Designing a minibinder against an Alicyclobacillus histidine phosphatase family protein

A tryptophan is the most distinctive residue of this site, a broad aromatic side chain on a largely helical surface that also offers leucine, valine, isoleucine and several polar or charged residues. The target is a histidine phosphatase family protein from Alicyclobacillus, possibly just one domain of it, and the binder is a helical minibinder of 66 residues. All structures here are models, and every verdict on binding is a prediction drawn from them rather than a measurement.

Target sequence: MKIHLLRHGQTDWNLGGRVQGQKDVPLNQTGKQQIIRFSTRVEYPYSLVVTSPLRRAVQSAELCSVWLGLPLVKESLFAERAFGIFEGLRKDEVYKQFQIADIEMLDKFPSVERMSSFRERLEAGLRRLTKQYSEERILLVTHGSVIRLLTMMTRTASTKSTQITRIDDFPPIVANGSVVEIDIS

Starting binder: MRFTPEEHRRMVAALKPELEQIAREHPKTAGGIPIVIEALENPDVFARAAPNMKEFLKVLLRIYSE

The two are predicted to dock like this:
Amino acid sequence: MKIHLLRHGQTDWNLGGRVQGQKDVPLNQTGKQQIIRFSTRVEYPYSLVVTSPLRRAVQSAELCSVWLGLPLVKESLFAERAFGIFEGLRKDEVYKQFQIADIEMLDKFPSVERMSSFRERLEAGLRRLTKQYSEERILLVTHGSVIRLLTMMTRTASTKSTQITRIDDFPPIVANGSVVEIDIS
Amino acid sequence: MRFTPEEHRRMVAALKPELEQIAREHPKTAGGIPIVIEALENPDVFARAAPNMKEFLKVLLRIYSE
């Protein structure tokens, strides 16, 4: 089963280099434009739009679904990774303070969603899609960390581990308003 | 959601240049953009628009008001 993953359009926190997580930041002007550009260029025959419930994803999904004339459903299991107390902080300051090179290295803080828990809910989300929408050509509107982990989980059996041990195991964050295909079997 | 005529004009003025730029970048795939602009500017065109176009225009205006 092939699923297309759309990263929501830009927000002011993307522009300002801030950790968003589950803070409900809306699209900015550029983000709205990115999603209109995506929607007007679609050639793939999507049949269903599925979205994270976070406002920036919902706004992106609503623009897509109405432009394309498609049904839209929410799936909370595809919400962004929670970054807890880091949400709203500048990424450059967090990286400097904690001596890290990548936001996904934040794992063992009490208010940050553990990578294992994040993986488990994304796996459950994928199972729900395959069970309920097996005949659909899905556009899943979601977030940077979700796309990164889903891409790793679906590449090979060796990348289906919940343990992220090297920086080069993380695919680059895709641009806002861009799409990636994954294949789930 | 309903907008006053003044709010509507302000939103169309903000949206139109962005939509025109998108249409110029990809004229073959963005061919619906001129119709969207016309419907935004003309209540009679909006009134005659297909239900999915009306819904898109309502969603677009709501999202741009946020």
């Amino acid at each position: 089963m092939k699923i297309h993953l759309l990263r929501h359009g830009q927000t002011d926190w993307n522009l300002g280099g801030r950790v968003q997580g589950q803070k409900d930041v809306p699209l900015n002007q550029t983000g709205k434009q990115q999603i209109i550009r995506f929607s007007t260029r679609v050639e793939y025959p999507y049949s269903l739009v599925v979205t994270s419930p976070l406002r920036r994803a919902v706004q992106s999904a609503e623009l897509c679904s109405v432009w394309l004339g498609l049904p839209l459903v929410k799936e909370s299991l595809f919400a962004e990774r929670a970054f807890g107390i880091f949400e709203g902080l500048r990424k450059d300051e967090v990286y400097k303070q904690f001596q890290i090179a990548d936001i996904e290295m934040l794992d063992k803080f009490p208010s940050v969603e553990r990578m294992s828990s994040f993986r488990e809910r994304l796996e459950a989300g994928l199972r729900r899609l395959t069970k309920q929408y097996s005949e659909e050509r899905i556009l899943l509107v979601t977030h940077g960390s979700v796309i990164r982990l889903l891409t790793m989980m679906t590449r090979t059996a060796s990348t289906k581990s919940t343990q992220i041990t090297r920086i080069d195991d993380f695919p680059p964050i895709v641009a806002n308003g861009s799409v990636v295909e994954i294949d789930i079997s | 959601m309903r907008f006053t005529p003044e709010e509507h004009r302000r939103m169309v003025a903000a949206l139109k240049p962005e939509l025109e730029q998108i249409a110029r970048e990809h004229p073959k795939t963005a061919g619906g953009i001129p119709i969207v602009i016309e419907a935004l500017e003309n209540p009679d065109v909006f009134a005659r628009a297909a239900p999915n176009m009306k819904e898109f225009l309502k969603v677009l205006l709501r999202i741009y008001s946020e």

At the start, the binder's first helix lies by the target's Q33, I36 and R37. Its second helix reaches the target's T40 and the tryptophan, W67, and its third runs from W67 and V66 toward K32 and Q29. Each variant is made from the working design, the best so far, and compared with it.

Let's talk about I33Q. The binder's I33, in the second helix, rests against the target's T40 and W67. The substitution is predicted to hurt binding. The model finds no reliable placement for this variant, so there are no new contacts to read. A polar amide is probably a poor replacement for hydrocarbon beside a tryptophan ring.

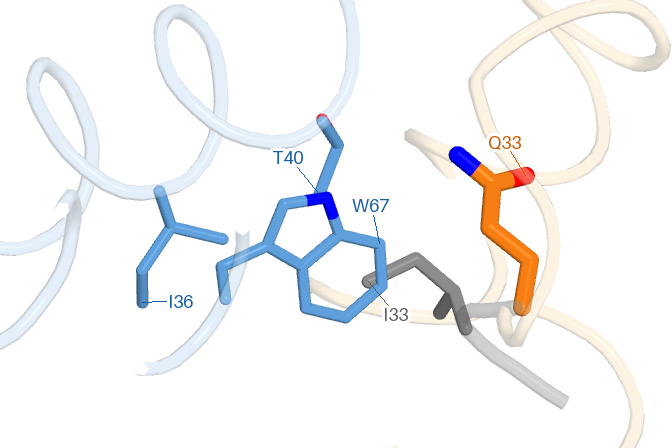
I33Q is shown with the target's I36, T40 and W67, with the old side chain in gray, the new one in orange and target residues in blue. These views use one predicted model apiece and draw its polar contacts as dashes; the text goes by what most predictions agree on, which may be fewer bonds.

Next is L60I, in the third helix, where the leucine meets the target's I36. Should it be made, recognition of the target is expected to improve greatly. The isoleucine still meets I36, but the binder shifts. Its I35 now lies against the target's Q33, I36 and R37, while its E18 leaves Q33 and its I22 leaves I36. Moving the side chain's branch closer to the backbone seems to allow a better seating, with the second helix taking over from the first. L60I enters the working design.

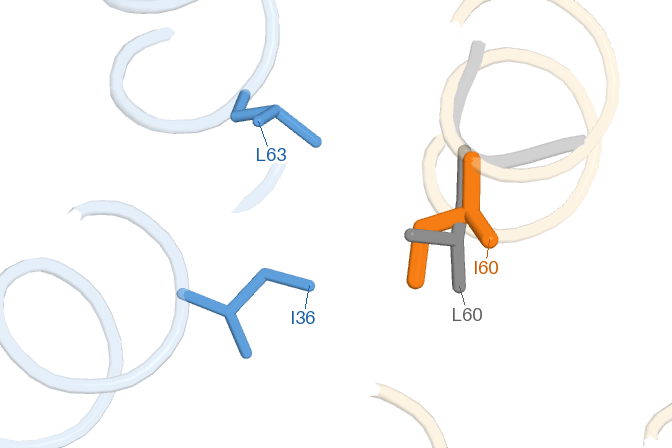
L60I is shown with the target's I36 and L63.

E66P changes the binder's last residue, which hydrogen bonds to the target's Q59 and makes a backbone hydrogen bond with the target's R55. The predicted effect on binding is strongly negative. Proline keeps no stable contact with the target. It has no polar side chain and no backbone NH, and its ring restricts the chain, any of which could matter here.

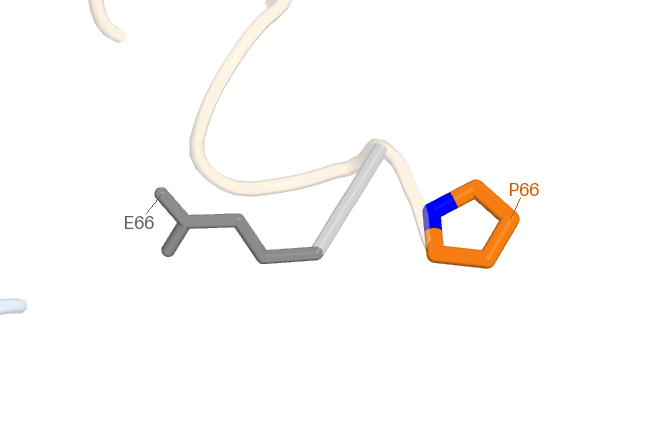
E66P is shown with the old binder laid onto the new pose.

Now take I35E with F56L. The binder's I35 touches the target's Q33, I36 and R37, and its F56, in the third helix, covers the target's L63, V66 and W67. Against the working design, the prediction is much worse. No dependable pose emerges. A charge beside the target's I36 and a smaller side chain on the hydrophobic patch are both plausible causes, and this variant cannot separate them.

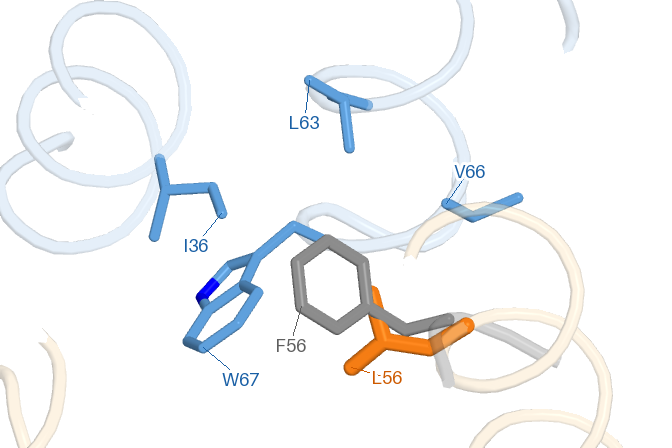
F56L, one of the paired substitutions, is shown with the target's I36, L63, V66 and W67.

Let's talk about M53I with E66A. The binder's M53, in the third helix, leans on the target's W67, and its E66 has the hydrogen bonds to R55 and Q59. Predicted binding hardly changes. Isoleucine keeps the W67 contact, while alanine only grazes R55 and Q59. Unless the substitutions offset each other, those terminal bonds are dispensable, which suggests that proline's trouble lies in its effect on the backbone. The working design keeps M53 and E66.

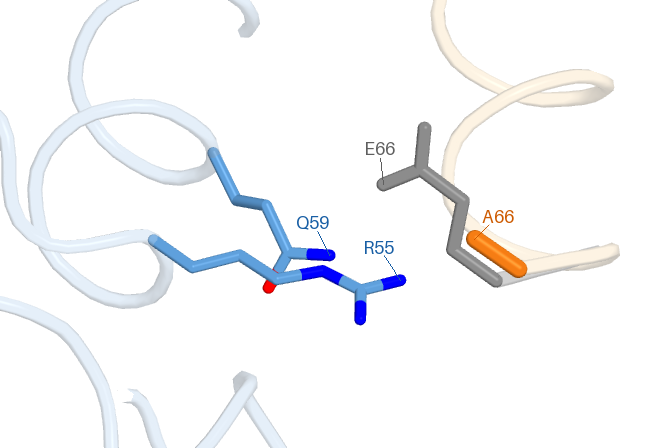
E66A is shown with the target's R55 and Q59.

G31V comes with E55Q. The binder's G31, in the second helix, just brushes the target's Q33, and its E55, in the third, sits against the target's V66. Should both be made, recognition is expected to deteriorate. Valine now presses against Q33 and glutamine stays on V66, so the contacts do not explain the loss. Glycine may permit a backbone shape that valine resists, but neither substitution is tested alone.

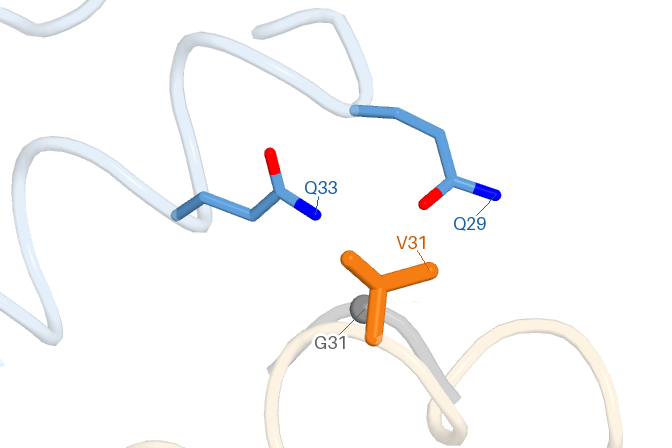
G31V is shown with the target's Q29 and Q33.

Consider A50Y with E55S, both in the third helix. The binder's A50 has no lasting contact with the target, and E55 again starts against V66. The predicted effect on binding is positive. Tyrosine makes no lasting contact either, and serine scarcely reaches V66, so new contacts do not account for the gain. Removing a charge near the hydrophobic patch might help, although E55Q also does that and its variant fares worse. Tyrosine might instead steady the binder itself. Both substitutions are carried forward, with the credit unassigned.

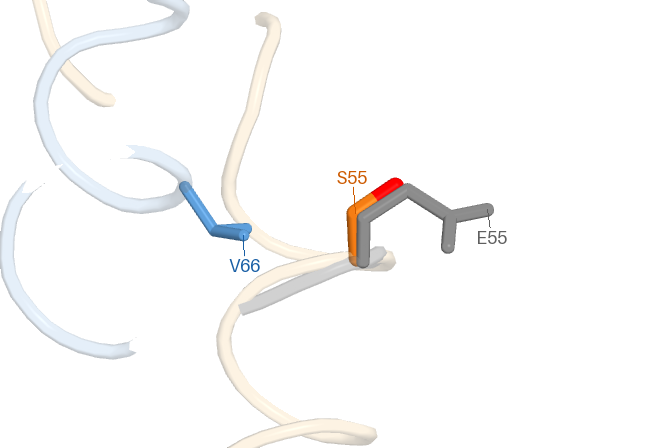
E55S is shown with the target's V66.

Q21E alters a first-helix residue that has no regular partner on the target. Compared with the working design, the computed result is equivalent. Glutamate finds no partner either, and a charge away from the interface apparently matters little. Q21 stays.

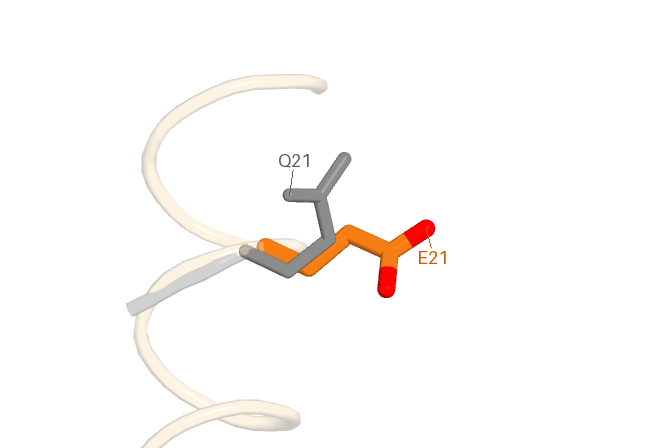
Q21E is shown in close-up, with no target residue near enough to draw.

Let's talk about V36I. The binder's V36, in the second helix, contacts the target's W67. The substitution leaves predicted binding about where it is. Isoleucine keeps W67 and also reaches the target's I36, while the target's L63 gains a contact with the binder's I60 and loses one with the binder's V59. The extra carbon seems to redistribute the packing without improving it, and valine is retained.

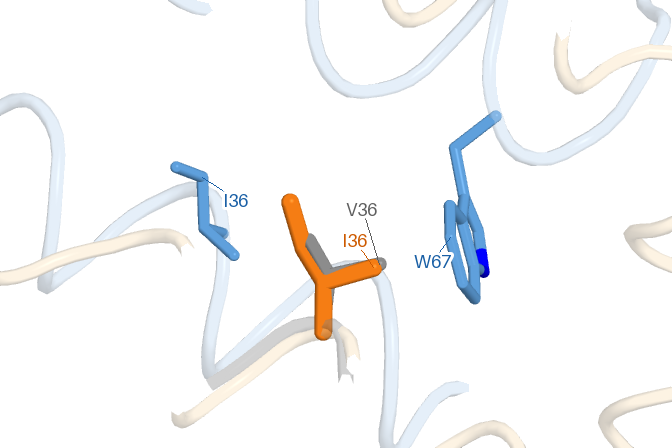
The binder's V36I is shown with the target's I36 and W67.

L40G removes a second-helix side chain that only skims the target's W67. Should it be made, recognition is expected to deteriorate sharply. Glycine has no persistent target contact, the pose moves, and the binder's R48 loses a hydrogen bond to the backbone of the target's V42. So light a contact is unlikely to explain so large a loss. More probably leucine supports the binder's own fold, whereas glycine leaves a gap and loosens the helix.

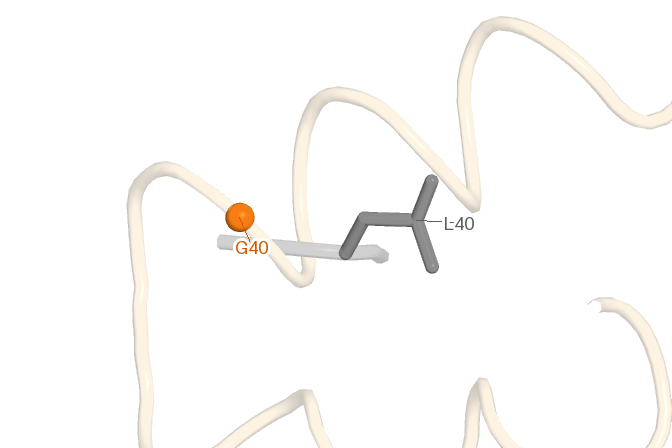
L40G is shown with the old binder superimposed on the new pose.

F56L now appears alone, replacing the binder's ring that spans the target's L63, V66 and W67. Its predicted effect is strongly negative. Leucine keeps V66 and W67 but loses L63. Although the binder's V45 gains a contact with W67, its M53 loses one, its N52 loses a hydrogen bond to the W67 backbone, and its I60 leaves the target's I36. The broad ring appears to seat the whole helix. F56L could therefore suffice to explain the earlier result with I35E, whose own effect remains unknown.

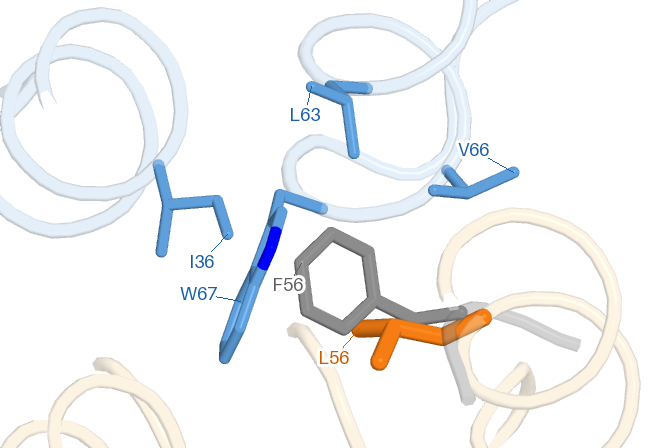
F56L is shown with the target's L63, V66 and W67, along with I36.

Take G31H with I63D. The binder's G31 lies lightly against the target's Q33. Its I63, in the third helix, nestles among the target's K32, Q59 and L63 and makes a backbone hydrogen bond with K32. Relative to the working design, the prediction is worse. Histidine reaches Q29 and Q33, with a backbone hydrogen bond to the latter, but aspartate holds no steady contact. The binder's I60 and R62 gain backbone hydrogen bonds with K32 and its F56 reaches the target's I36, while its V59 leaves V66 and its Y64 leaves Q29 and I36. Lost hydrophobic packing is a likely cost, though replacing glycine may contribute.

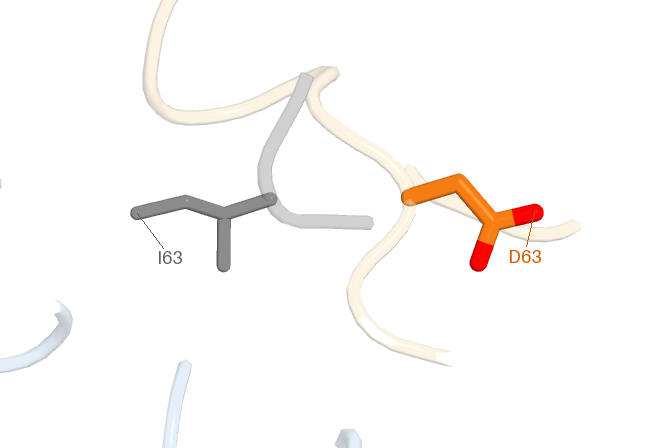
I63D is shown with the old binder overlaid on the new pose.

Let's talk about I63F, which changes only that isoleucine among the target's K32, Q59 and L63. It is predicted to weaken binding. Phenylalanine preserves the backbone hydrogen bond and the contacts with Q59 and L63, but trades packing against K32 for the target's E62. Being hydrophobic is apparently not enough, and the compact, branched shape seems to fit better.

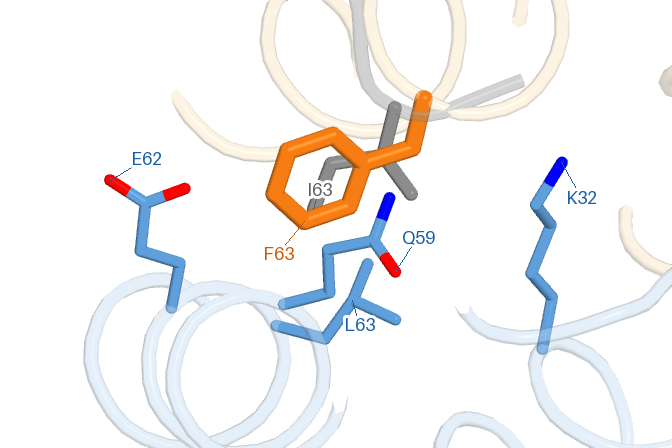
I63F is shown with the target's K32, Q59, E62 and L63.

I35V and L40P both fall in the second helix, where I35 meets the target's Q33, I36 and R37 and L40 grazes W67. Should both be made, recognition is expected to deteriorate markedly. Valine loses Q33, and proline only brushes T40 and W67. The binder's V36 leaves W67, and its F56 gives up V66 while gaining T40. A proline distorting the helix would fit the structural role inferred for L40, but the shorter valine may share the blame.

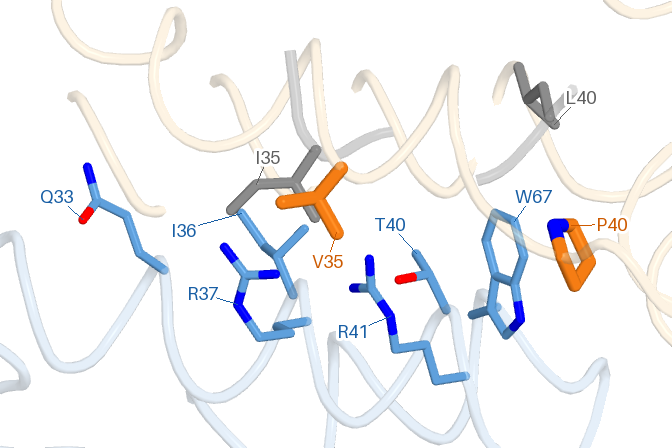
I35V and L40P are shown with the target's Q33, I36, R37, T40, R41 and W67.

L40K is paired with Y64E. The binder's L40 is at the edge of the target's W67, and its Y64, in the third helix, lies across the target's Q29, K32 and I36. The predicted effect is strongly negative. The model cannot place this variant with confidence. Lysine may disturb the binder's core and glutamate gives up an aromatic surface, but their shares are unknown.

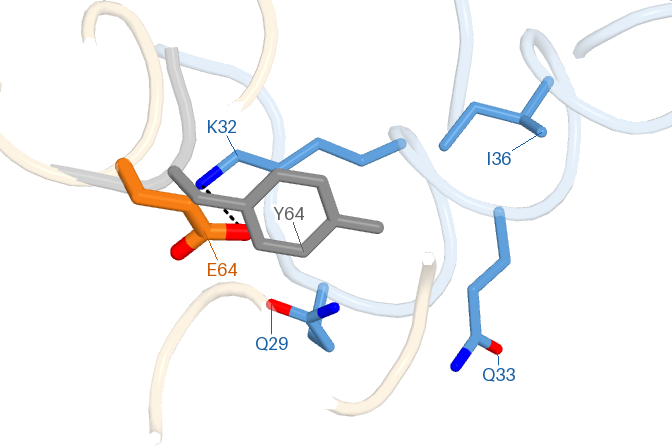
Y64E is shown with the target's Q29, K32, Q33 and I36.

V45T changes a third-helix residue in marginal contact with the target's T40 and W67. Set against the working design, it is predicted to be equivalent. Threonine touches both just as lightly, and the binder's A39 gains a contact with W67. A hydroxyl on a similarly shaped side chain seems tolerable at this rim. V45 is kept.

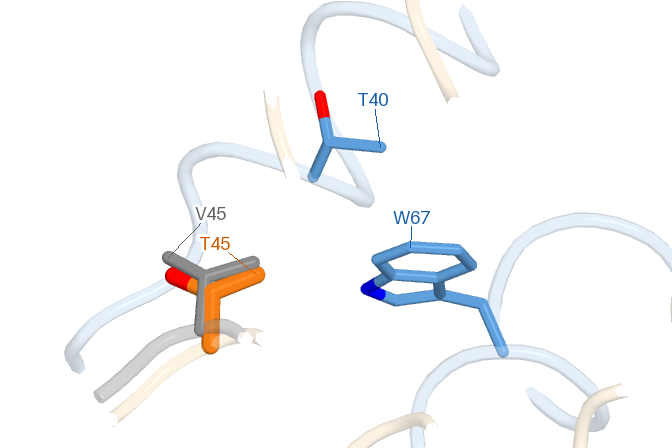
V45T is shown with the target's T40 and W67.

The best design overall carries A50Y, E55S and L60I. It has a confidently modeled interface and is predicted to bind far better than the starting binder.

Final binder: MRFTPEEHRRMVAALKPELEQIAREHPKTAGGIPIVIEALENPDVFARAYPNMKSFLKVILRIYSE

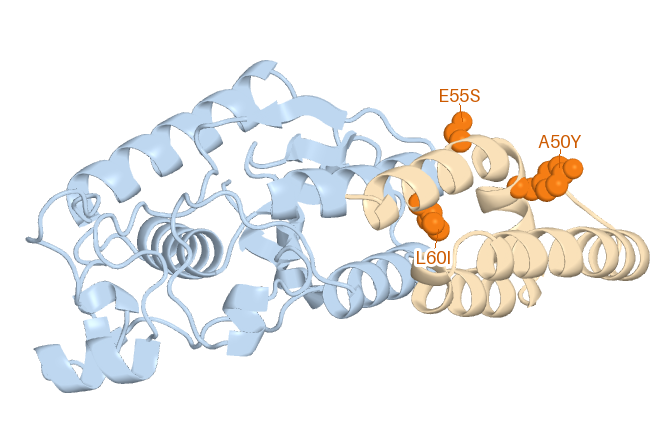
The whole final complex is shown with the target in pale blue, the binder in pale orange and the side chains that differ from the start as orange spheres.

The predictions favor closely fitted hydrophobic side chains over the target's I36, L63, V66 and W67. The clearest preferences in the binder are phenylalanine over leucine at 56, isoleucine over leucine at 60, and isoleucine over phenylalanine at 63. The binder's I35 and Y64 also cover the target's I36 and its neighbors, though neither is tested alone, and its V36 and M53 border W67, where isoleucine appears acceptable too. Around this center, the binder's R48 and N52 hydrogen bond to the target's backbone and its R62 forms a salt bridge with the target's E62, all of untested value. Y50 and S55 are favored as a pair, while positions 21 and 45 accept conservative changes.

The predictions argue against glutamine at binder position 33, proline at 66 and giving up L40, which seems to support the interface from behind. Replacing G31 and putting acidic residues at 35, 63 or 64 are also suspect, on the weaker evidence of paired substitutions.